# Mutating a minibinder against a STAS/SEC14 domain-containing protein

The target is a STAS/SEC14 domain-containing protein from *Adhaeribacter radiodurans*.

Target sequence: MMVYESDCFELEYLPEYCLLVVRWMGILEIEELVLMIRKIVEVVDKYKIENILLDATYVEASKSLTAIKTGPVLEYFTAPWPLPTIKKIARVTSGHDPYDEAITQQYQTLLQFKASNIEFRNFKHHYEAMFWLIDKIK

Starting binder: SLKKKILKKTSQLKTELFILLIEGKTIPEMEKVFDKRLKEILDLMEKDGKNYDKLIKEIEDYFAELKKKVN

Here is the predicted structure of the unmutated complex.
């Protein structure tokens, strides 16, 4: 069930798996990132979602790296994450190592700072992330 | 942007491919075959700047053929 879509991102809810699929396409823009995070929080709360798939496969990673290093992106990742029902977040990587590492450090810093029990893992492939989220691989 | 439409459609089809996978109707390697086809289409798009609607239809038709073969 598609619950939100724009030119830059979409949110698809899979109720059978208590799963939100978050897809980003193109260059990461701060205004759209803030909107995406707010929509994720709204949808997670509405449906009591337990699992998130962050699909970064089609991010324009080289063009987005400066925004995540020099802008206030970390504040937008950290401040609005009241996600009490989330247990697992899987991320499908862009394949651009500097971008993927920068994002991973921000997520790990956030989870450590919040003393969160949320499990976070990167995957190369969409099916691997999905298997982990639905407990097919441990 | 038309490139974003192609990428969005491809990502949606990967989720459908996973549903087929957990139903036992396909195999994990099929995602890699699908990614290879997408790369071929995107390379043509960058080289020629051809009609994106035709390319989206090619992706959809390819996925429909895959679904027929797994059923």
């Amino acid at each position: 069930m598609m619950v939100y879509e724009s030119d830059c991102f979409e949110l698809e809810y899979l109720p059978e798996y208590c799963l939100l699929v978050v897809r980003w396409m193109g260059i990461l823009e701060i205004e759209e990132l803030v909107l995406m995070i707010r929509k994720i929080v709204e949808v997670v709360d509405k449906y009591k979602i337990e699992n998130i798939l962050l699909d970064a496969t089609y991010v324009e990673a080289s063009k987005s790296l400066t925004a995540i290093k020099t802008g206030p992106v970390l504040e937008y990742f950290t401040a609005p994450w009241p996600l009490p029902t989330i247990k697992k977040i899987a991320r499908v990587t862009s394949g651009h190592d500097p971008y993927d590492e920068a994002i991973t450090q921000q997520y790990q810093t956030l989870l450590q700072f919040k003393a969160s029990n949320i499990e976070f893992r990167n995957f190369k492939h969409h099916y691997e992330a999905m298997f982990w989220l639905i407990d097919k691989i441990k | 942007s038309l490139k974003k439409k192609i990428l969005k459609k491809t990502s949606q089809l990967k989720t459908e491919l996973f549903i087929l996978l957990i139903e036992g109707k396909t195999i994990p390697e099929m995602e890699k075959v699908f990614d290879k086809r997408l790369k071929e289409i995107l390379d043509l798009m960058e080289k020629d700047g051809k009609n994106y609607d035709k390319l989206i239809k090619e992706i959809e038709d390819y996925f429909a053929e895959l679904k027929k073969k797994v059923n």

All structures and binding effects here are computed, not measured, and may be mistaken.

## Candidate 1

The binder's Ser1 makes a backbone hydrogen bond with target Asp7. Is the variant with tyrosine in place of Ser1 worth pursuing for binding?

Result: No, it is predicted to bind worse than the parent, the best design so far. No reliable pose emerges, leaving the cause unclear.

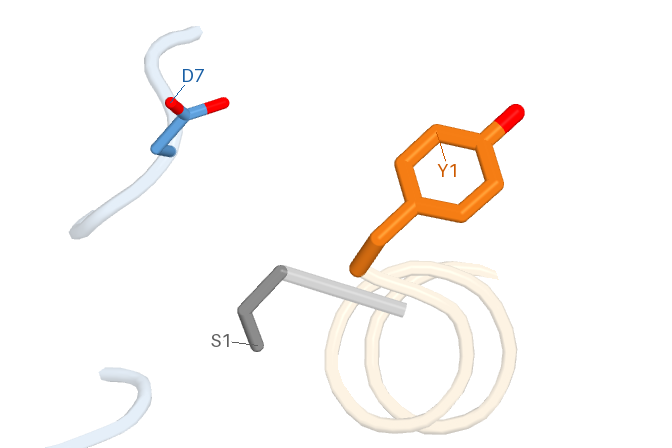
Tyrosine in place of Ser1 near target Asp7, with the old side chain gray, the new one orange and target residues blue. In every panel, a dashed line is a polar contact in that particular model; the description keeps to bonds found in a majority of the models.

## Candidate 2

Binder Glu31 lies against target His126 and Tyr127 and hydrogen-bonds to their backbone. With glutamine in place of Glu31, would binding get stronger?

Result: No, it is predicted to weaken, and the pose becomes uncertain. Glutamine keeps the length but drops the charge, which may matter for those bonds.

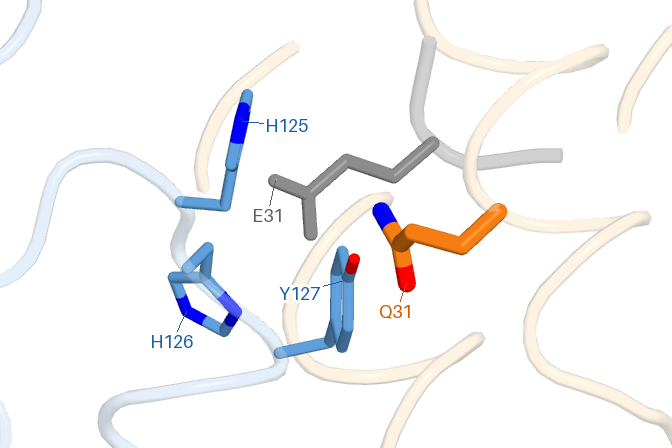
Glutamine in place of Glu31, with target His125, His126 and Tyr127.

## Candidate 3

Binder Gln12 touches and hydrogen-bonds to target Glu10. Does tyrosine in place of Gln12 make a better binder?

Result: No, a worse one in the prediction, with no dependable pose. A rigid ring may fit poorly among the charged target residues here.

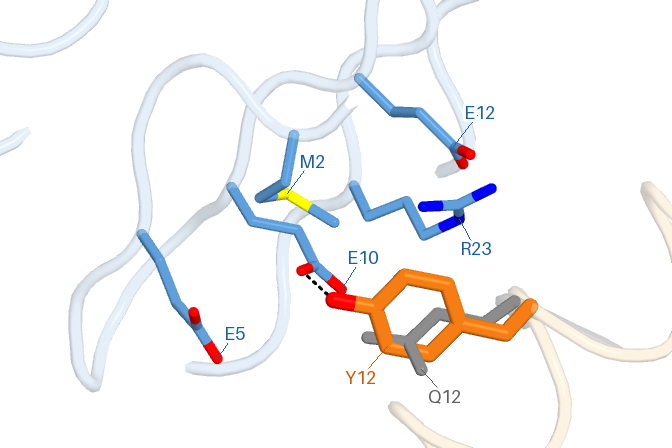
Tyrosine in place of Gln12, with target Glu5, Glu10 and Arg23.

## Candidate 4

Binder Lys3 forms a salt bridge with target Glu60. Should glutamate in place of Lys3 be a priority?

Result: No particular reason; predicted binding is about the same. Two negative charges now sit close together, so this pairing probably contributes little.

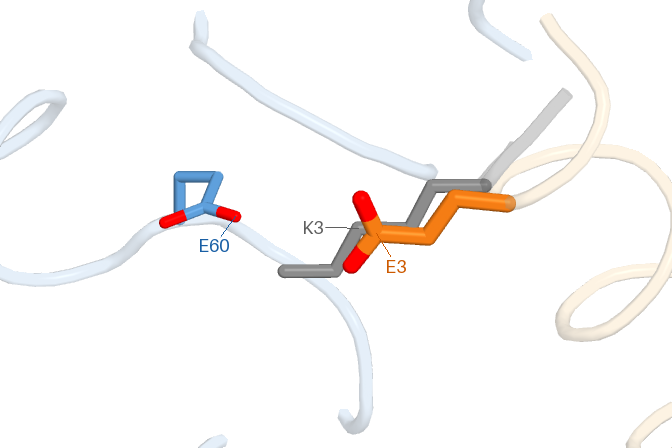
Glutamate in place of Lys3, with target Glu60.

## Candidate 5

Binder Phe18 rests on target Tyr127, Met130, Phe131 and Ile134. Is valine in place of Phe18 an improvement over the parent?

Result: No, predicted binding is on par. Valine touches target His126, Tyr127 and Met130, while binder Ile22 gains contact with Met130 and Ile134, perhaps compensating for the missing ring.

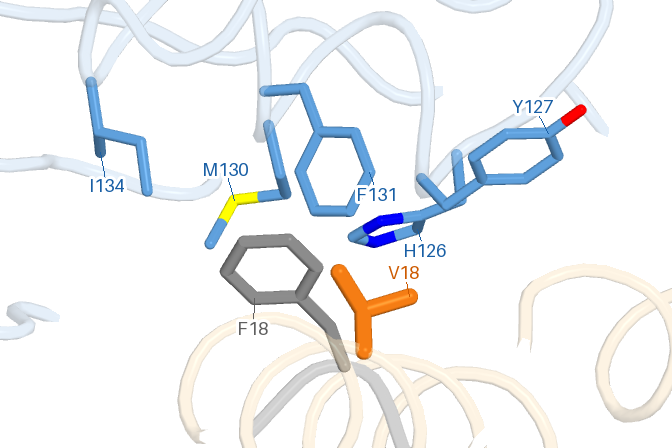
Valine in place of Phe18, with target His126, Tyr127, Met130, Phe131 and Ile134.

## Candidate 6

The parent still has Phe18 on that hydrophobic patch. Does tyrosine in place of Phe18 leave binding unchanged?

Result: No, predicted binding goes down, and the pose is unreliable. The added hydroxyl may be costly to bury among nonpolar side chains.

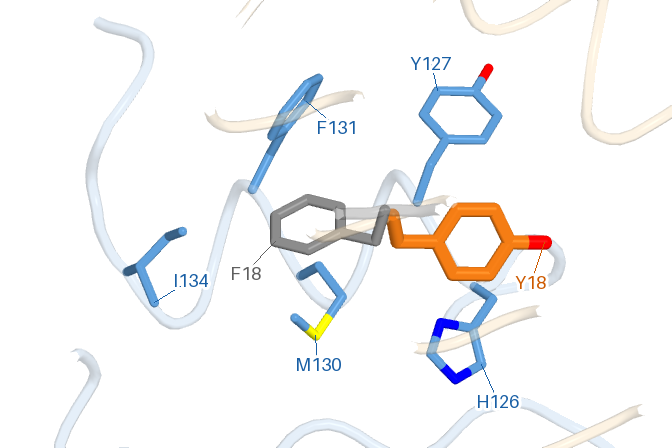
Tyrosine in place of Phe18, with target Tyr127, Met130, Phe131 and Ile134.

## Candidate 7

Binder Gln12 remains hydrogen-bonded to target Glu10. Is the variant with arginine in place of Gln12 worth pursuing?

Result: Not for binding, which is predicted to be about unchanged. Arginine touches target Met2 and forms salt bridges with Glu5 and Glu10. Nearness to the target's positive Arg23, and packing lost by binder Lys8 and Ser11, may cancel those gains.

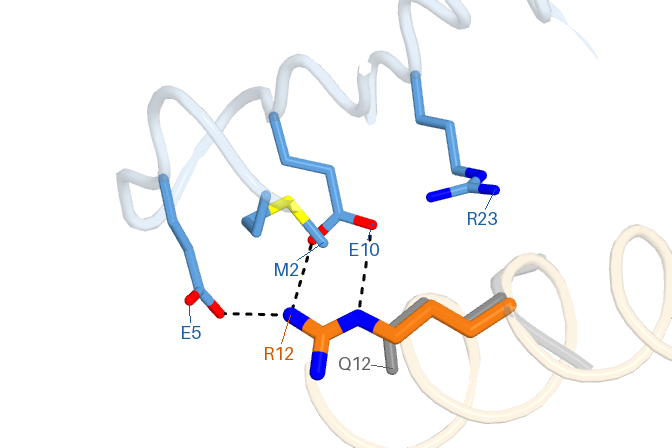
Arginine in place of Gln12, with target Met2, Glu5, Glu10 and Arg23.

## Candidate 8

Lys69, in the binder's third helix, has no consistent target contact. With tyrosine in place of Lys69, would binding get stronger?

Result: Yes, it is predicted to strengthen, and this becomes the parent. Tyrosine has no consistent contact either. Binder Ile22 gains contact with target Ile134, and binder Ser11 stops packing against target Arg23, but neither change clearly explains the gain.

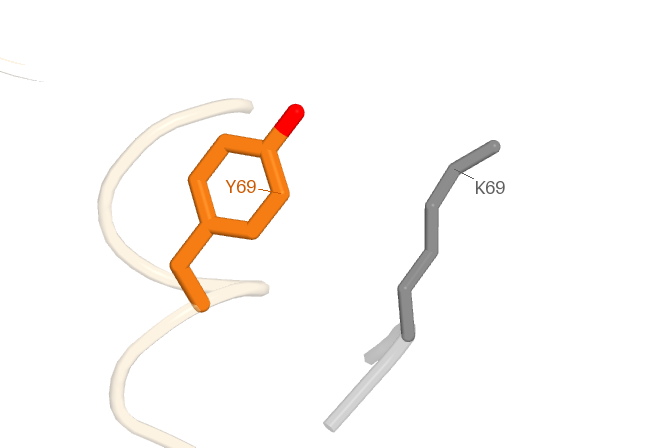
Tyrosine in place of Lys69, with the old binder overlaid on the new pose and no target residue close enough to draw.

## Candidate 9

Leu7, in the binder's first helix, leans on target Tyr58. Does phenylalanine in place of Leu7 make a better binder?

Result: No, a worse one as modelled. The ring still touches Tyr58, and binder Ser11 and Gln12 gain packing against target Arg23, but the salt bridge from binder Lys3 to target Glu60 disappears. Extra bulk may shift the helix unfavorably.

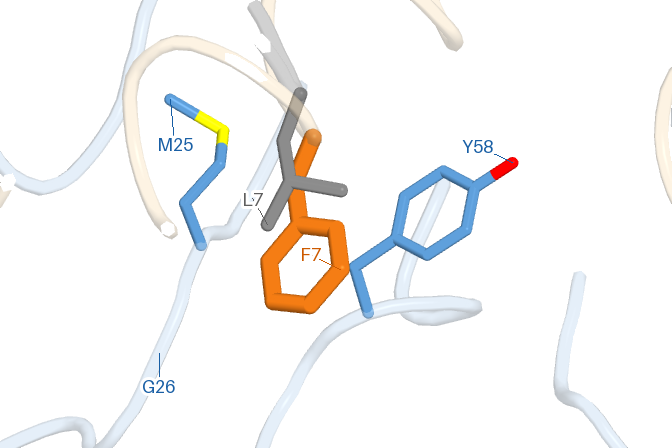
Phenylalanine in place of Leu7, with target Met25, Gly26 and Tyr58.

## Candidate 10

Lys54, in the binder's third helix, makes no lasting target contact. Should glutamate in place of Lys54 be a priority?

Result: No, deprioritize it; predicted binding falls. Glutamate makes no lasting contact either. Binder Ser11 and Lys32 gain packing against target Arg23 and His125 respectively, which does not explain the decline.

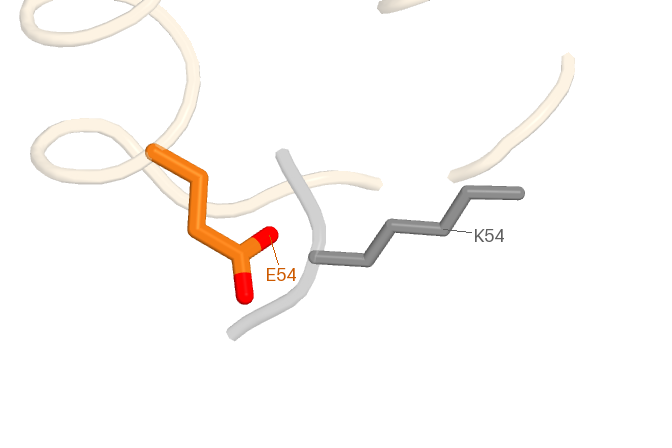
Glutamate in place of Lys54, with the old binder overlaid on the new pose and no target residue in range.

## Candidate 11

Binder Thr15 touches target Leu14 and hydrogen-bonds to target Arg23. Is asparagine in place of Thr15 an improvement over the parent?

Result: No, it is a large step backward in predicted binding, with no trustworthy pose. Asparagine can hydrogen-bond, but its different shape and lack of a methyl group may prevent it from filling both roles.

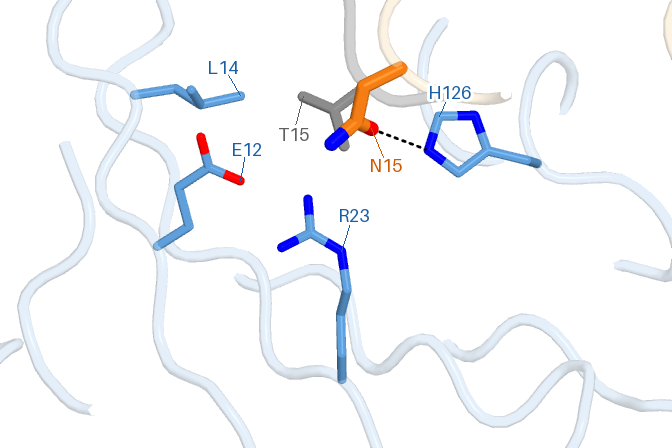
Asparagine in place of Thr15, with target Leu14, Arg23 and His126.

## Candidate 12

In the current parent, Phe18 sits against target His126 and Met130. Does methionine in place of Phe18 leave binding unchanged?

Result: No, predicted binding goes down. Methionine keeps both contacts and reaches target Leu53, while binder Lys8 gains a salt bridge to target Glu5, so the contacts do not explain the loss. Since valine is tolerated in the earlier parent, methionine's flexibility is a likelier cause than the missing ring.

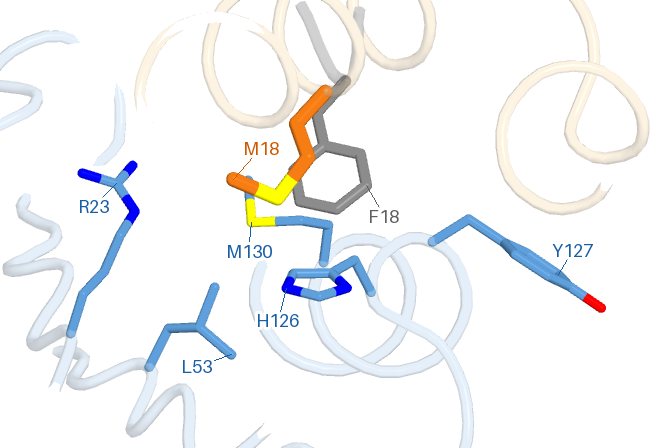
Methionine in place of Phe18, with target Leu53, His126 and Met130.

## Candidate 13

Binder Glu31 still touches target His126 and Tyr127 and bonds to their backbone. Is the variant with serine in place of Glu31 worth pursuing?

Result: No, it is predicted to bind far worse, and no convincing pose appears. Serine lacks both glutamate's charge and its reach, which may be why it costs more than glutamine.

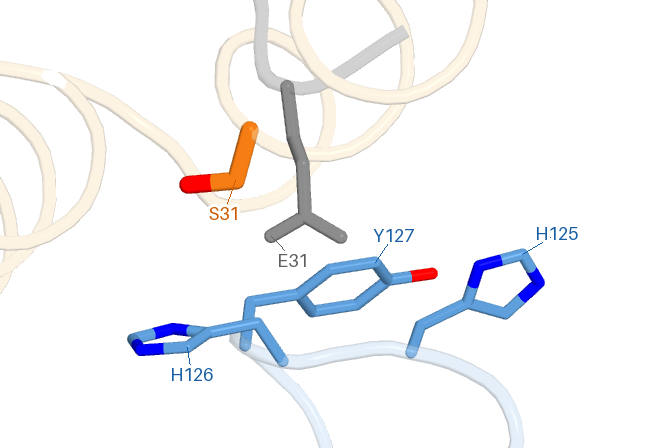
Serine in place of Glu31, with target His125, His126 and Tyr127.

## Candidate 14

Binder Leu7 still leans on target Tyr58. With alanine in place of Leu7, would binding get stronger?

Result: Yes, it is predicted to get much stronger, and this becomes the parent, retaining Tyr69. Alanine keeps the Tyr58 contact, binder Thr10 joins it, and binder Ser11 and Gln12 pack against target Arg23. Binder Leu21, Ile22 and Pro28 lose contact with target Phe131, Ile134 and Tyr127 respectively. A small side chain probably lets the helix settle better, consistent with phenylalanine's poor showing.

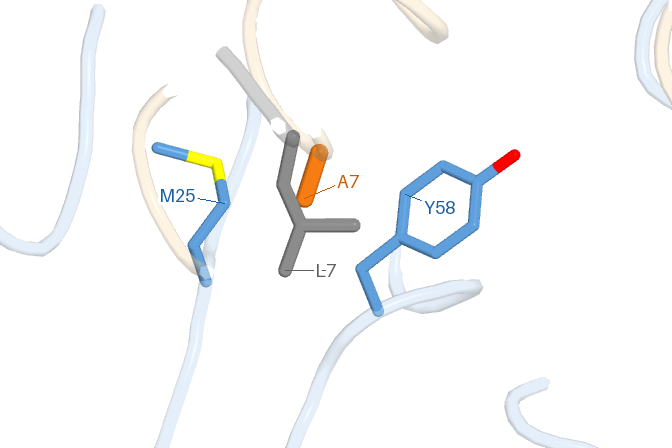
Alanine in place of Leu7, with target Met25 and Tyr58.

## Candidate 15

Binder Lys4 lies against target Asp7 and Met25, forming a salt bridge with Asp7. Does leucine in place of Lys4 make a better binder?

Result: No, a far worse one by prediction. Leucine keeps only the Met25 contact. Binder Ile19 and Leu55 lose target contacts, while binder Leu21, Pro28 and Glu31 regain some, suggesting that the salt bridge helps hold the binder's orientation.

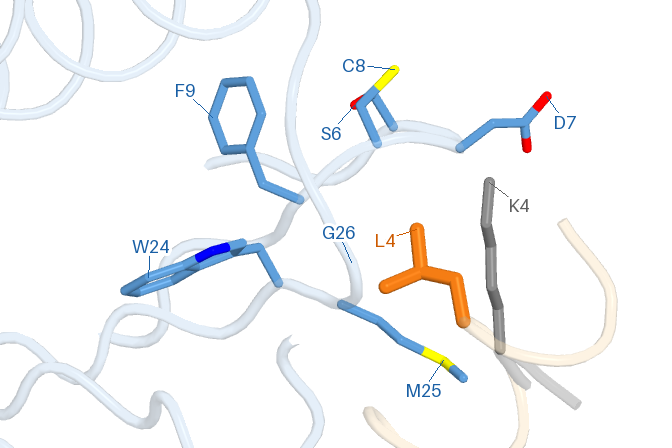
Leucine in place of Lys4, with target Asp7 and Met25.

## Candidate 16

Binder Leu2 has no persistent target contact. Should isoleucine in place of Leu2 be a priority?

Result: No particular reason; predicted binding stays about the same. Isoleucine has no persistent contact either, as might be expected of so conservative a mutation.

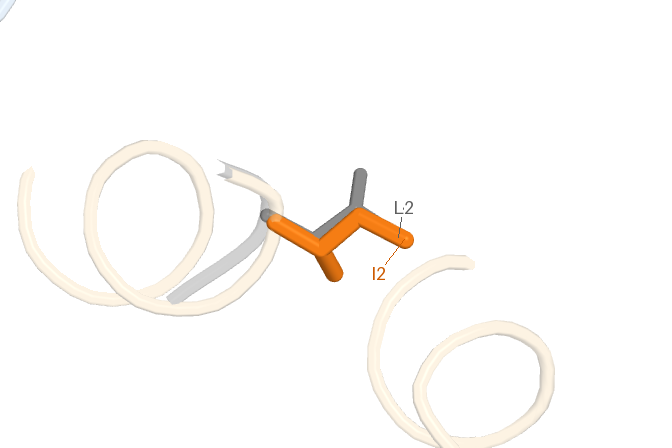
Isoleucine in place of Leu2, with no target residue close enough to draw.

## The final design

The best design carries tyrosine in place of Lys69 and alanine in place of Leu7. It has a confidently modelled interface and is predicted to bind far better than the starting binder.

Final binder: SLKKKIAKKTSQLKTELFILLIEGKTIPEMEKVFDKRLKEILDLMEKDGKNYDKLIKEIEDYFAELKKYVN

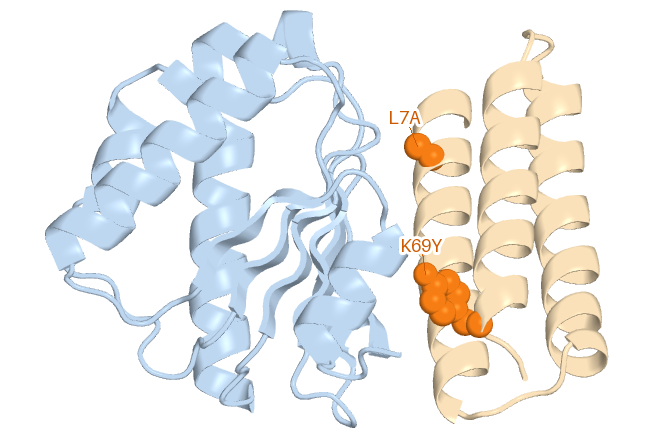
The final complex, with the target pale blue, the binder pale orange and the mutated side chains as orange spheres.

## What this target wants

The predictions favor a first helix with a small residue at binder position 7, against target Tyr58, and a positive one at position 4, against target Asp7. Binder Ser11, Gln12 and Thr15 supply hydrogen bonds around target Glu10, Arg23, Asp55 and His126. Threonine is preferred at position 15, while position 12 also tolerates arginine. Position 18 suits phenylalanine, or valine in the starting binder, on the hydrophobic patch around target Met130.

In the final model, the third helix also contributes: binder Leu55 and Glu58 meet target Tyr58, binder Tyr62, Glu65 and Leu66 meet target Tyr127, and binder Tyr69 now touches target Phe131. Glutamate is favored at position 31 in the earlier parents, although it makes no steady contact in the final model.

The predictions argue against bulk at binder position 7, leucine at 4, asparagine at 15, tyrosine at 1, 12 or 18, methionine at 18 and glutamate at 54. Extra contacts or salt bridges alone do not ensure better predicted binding.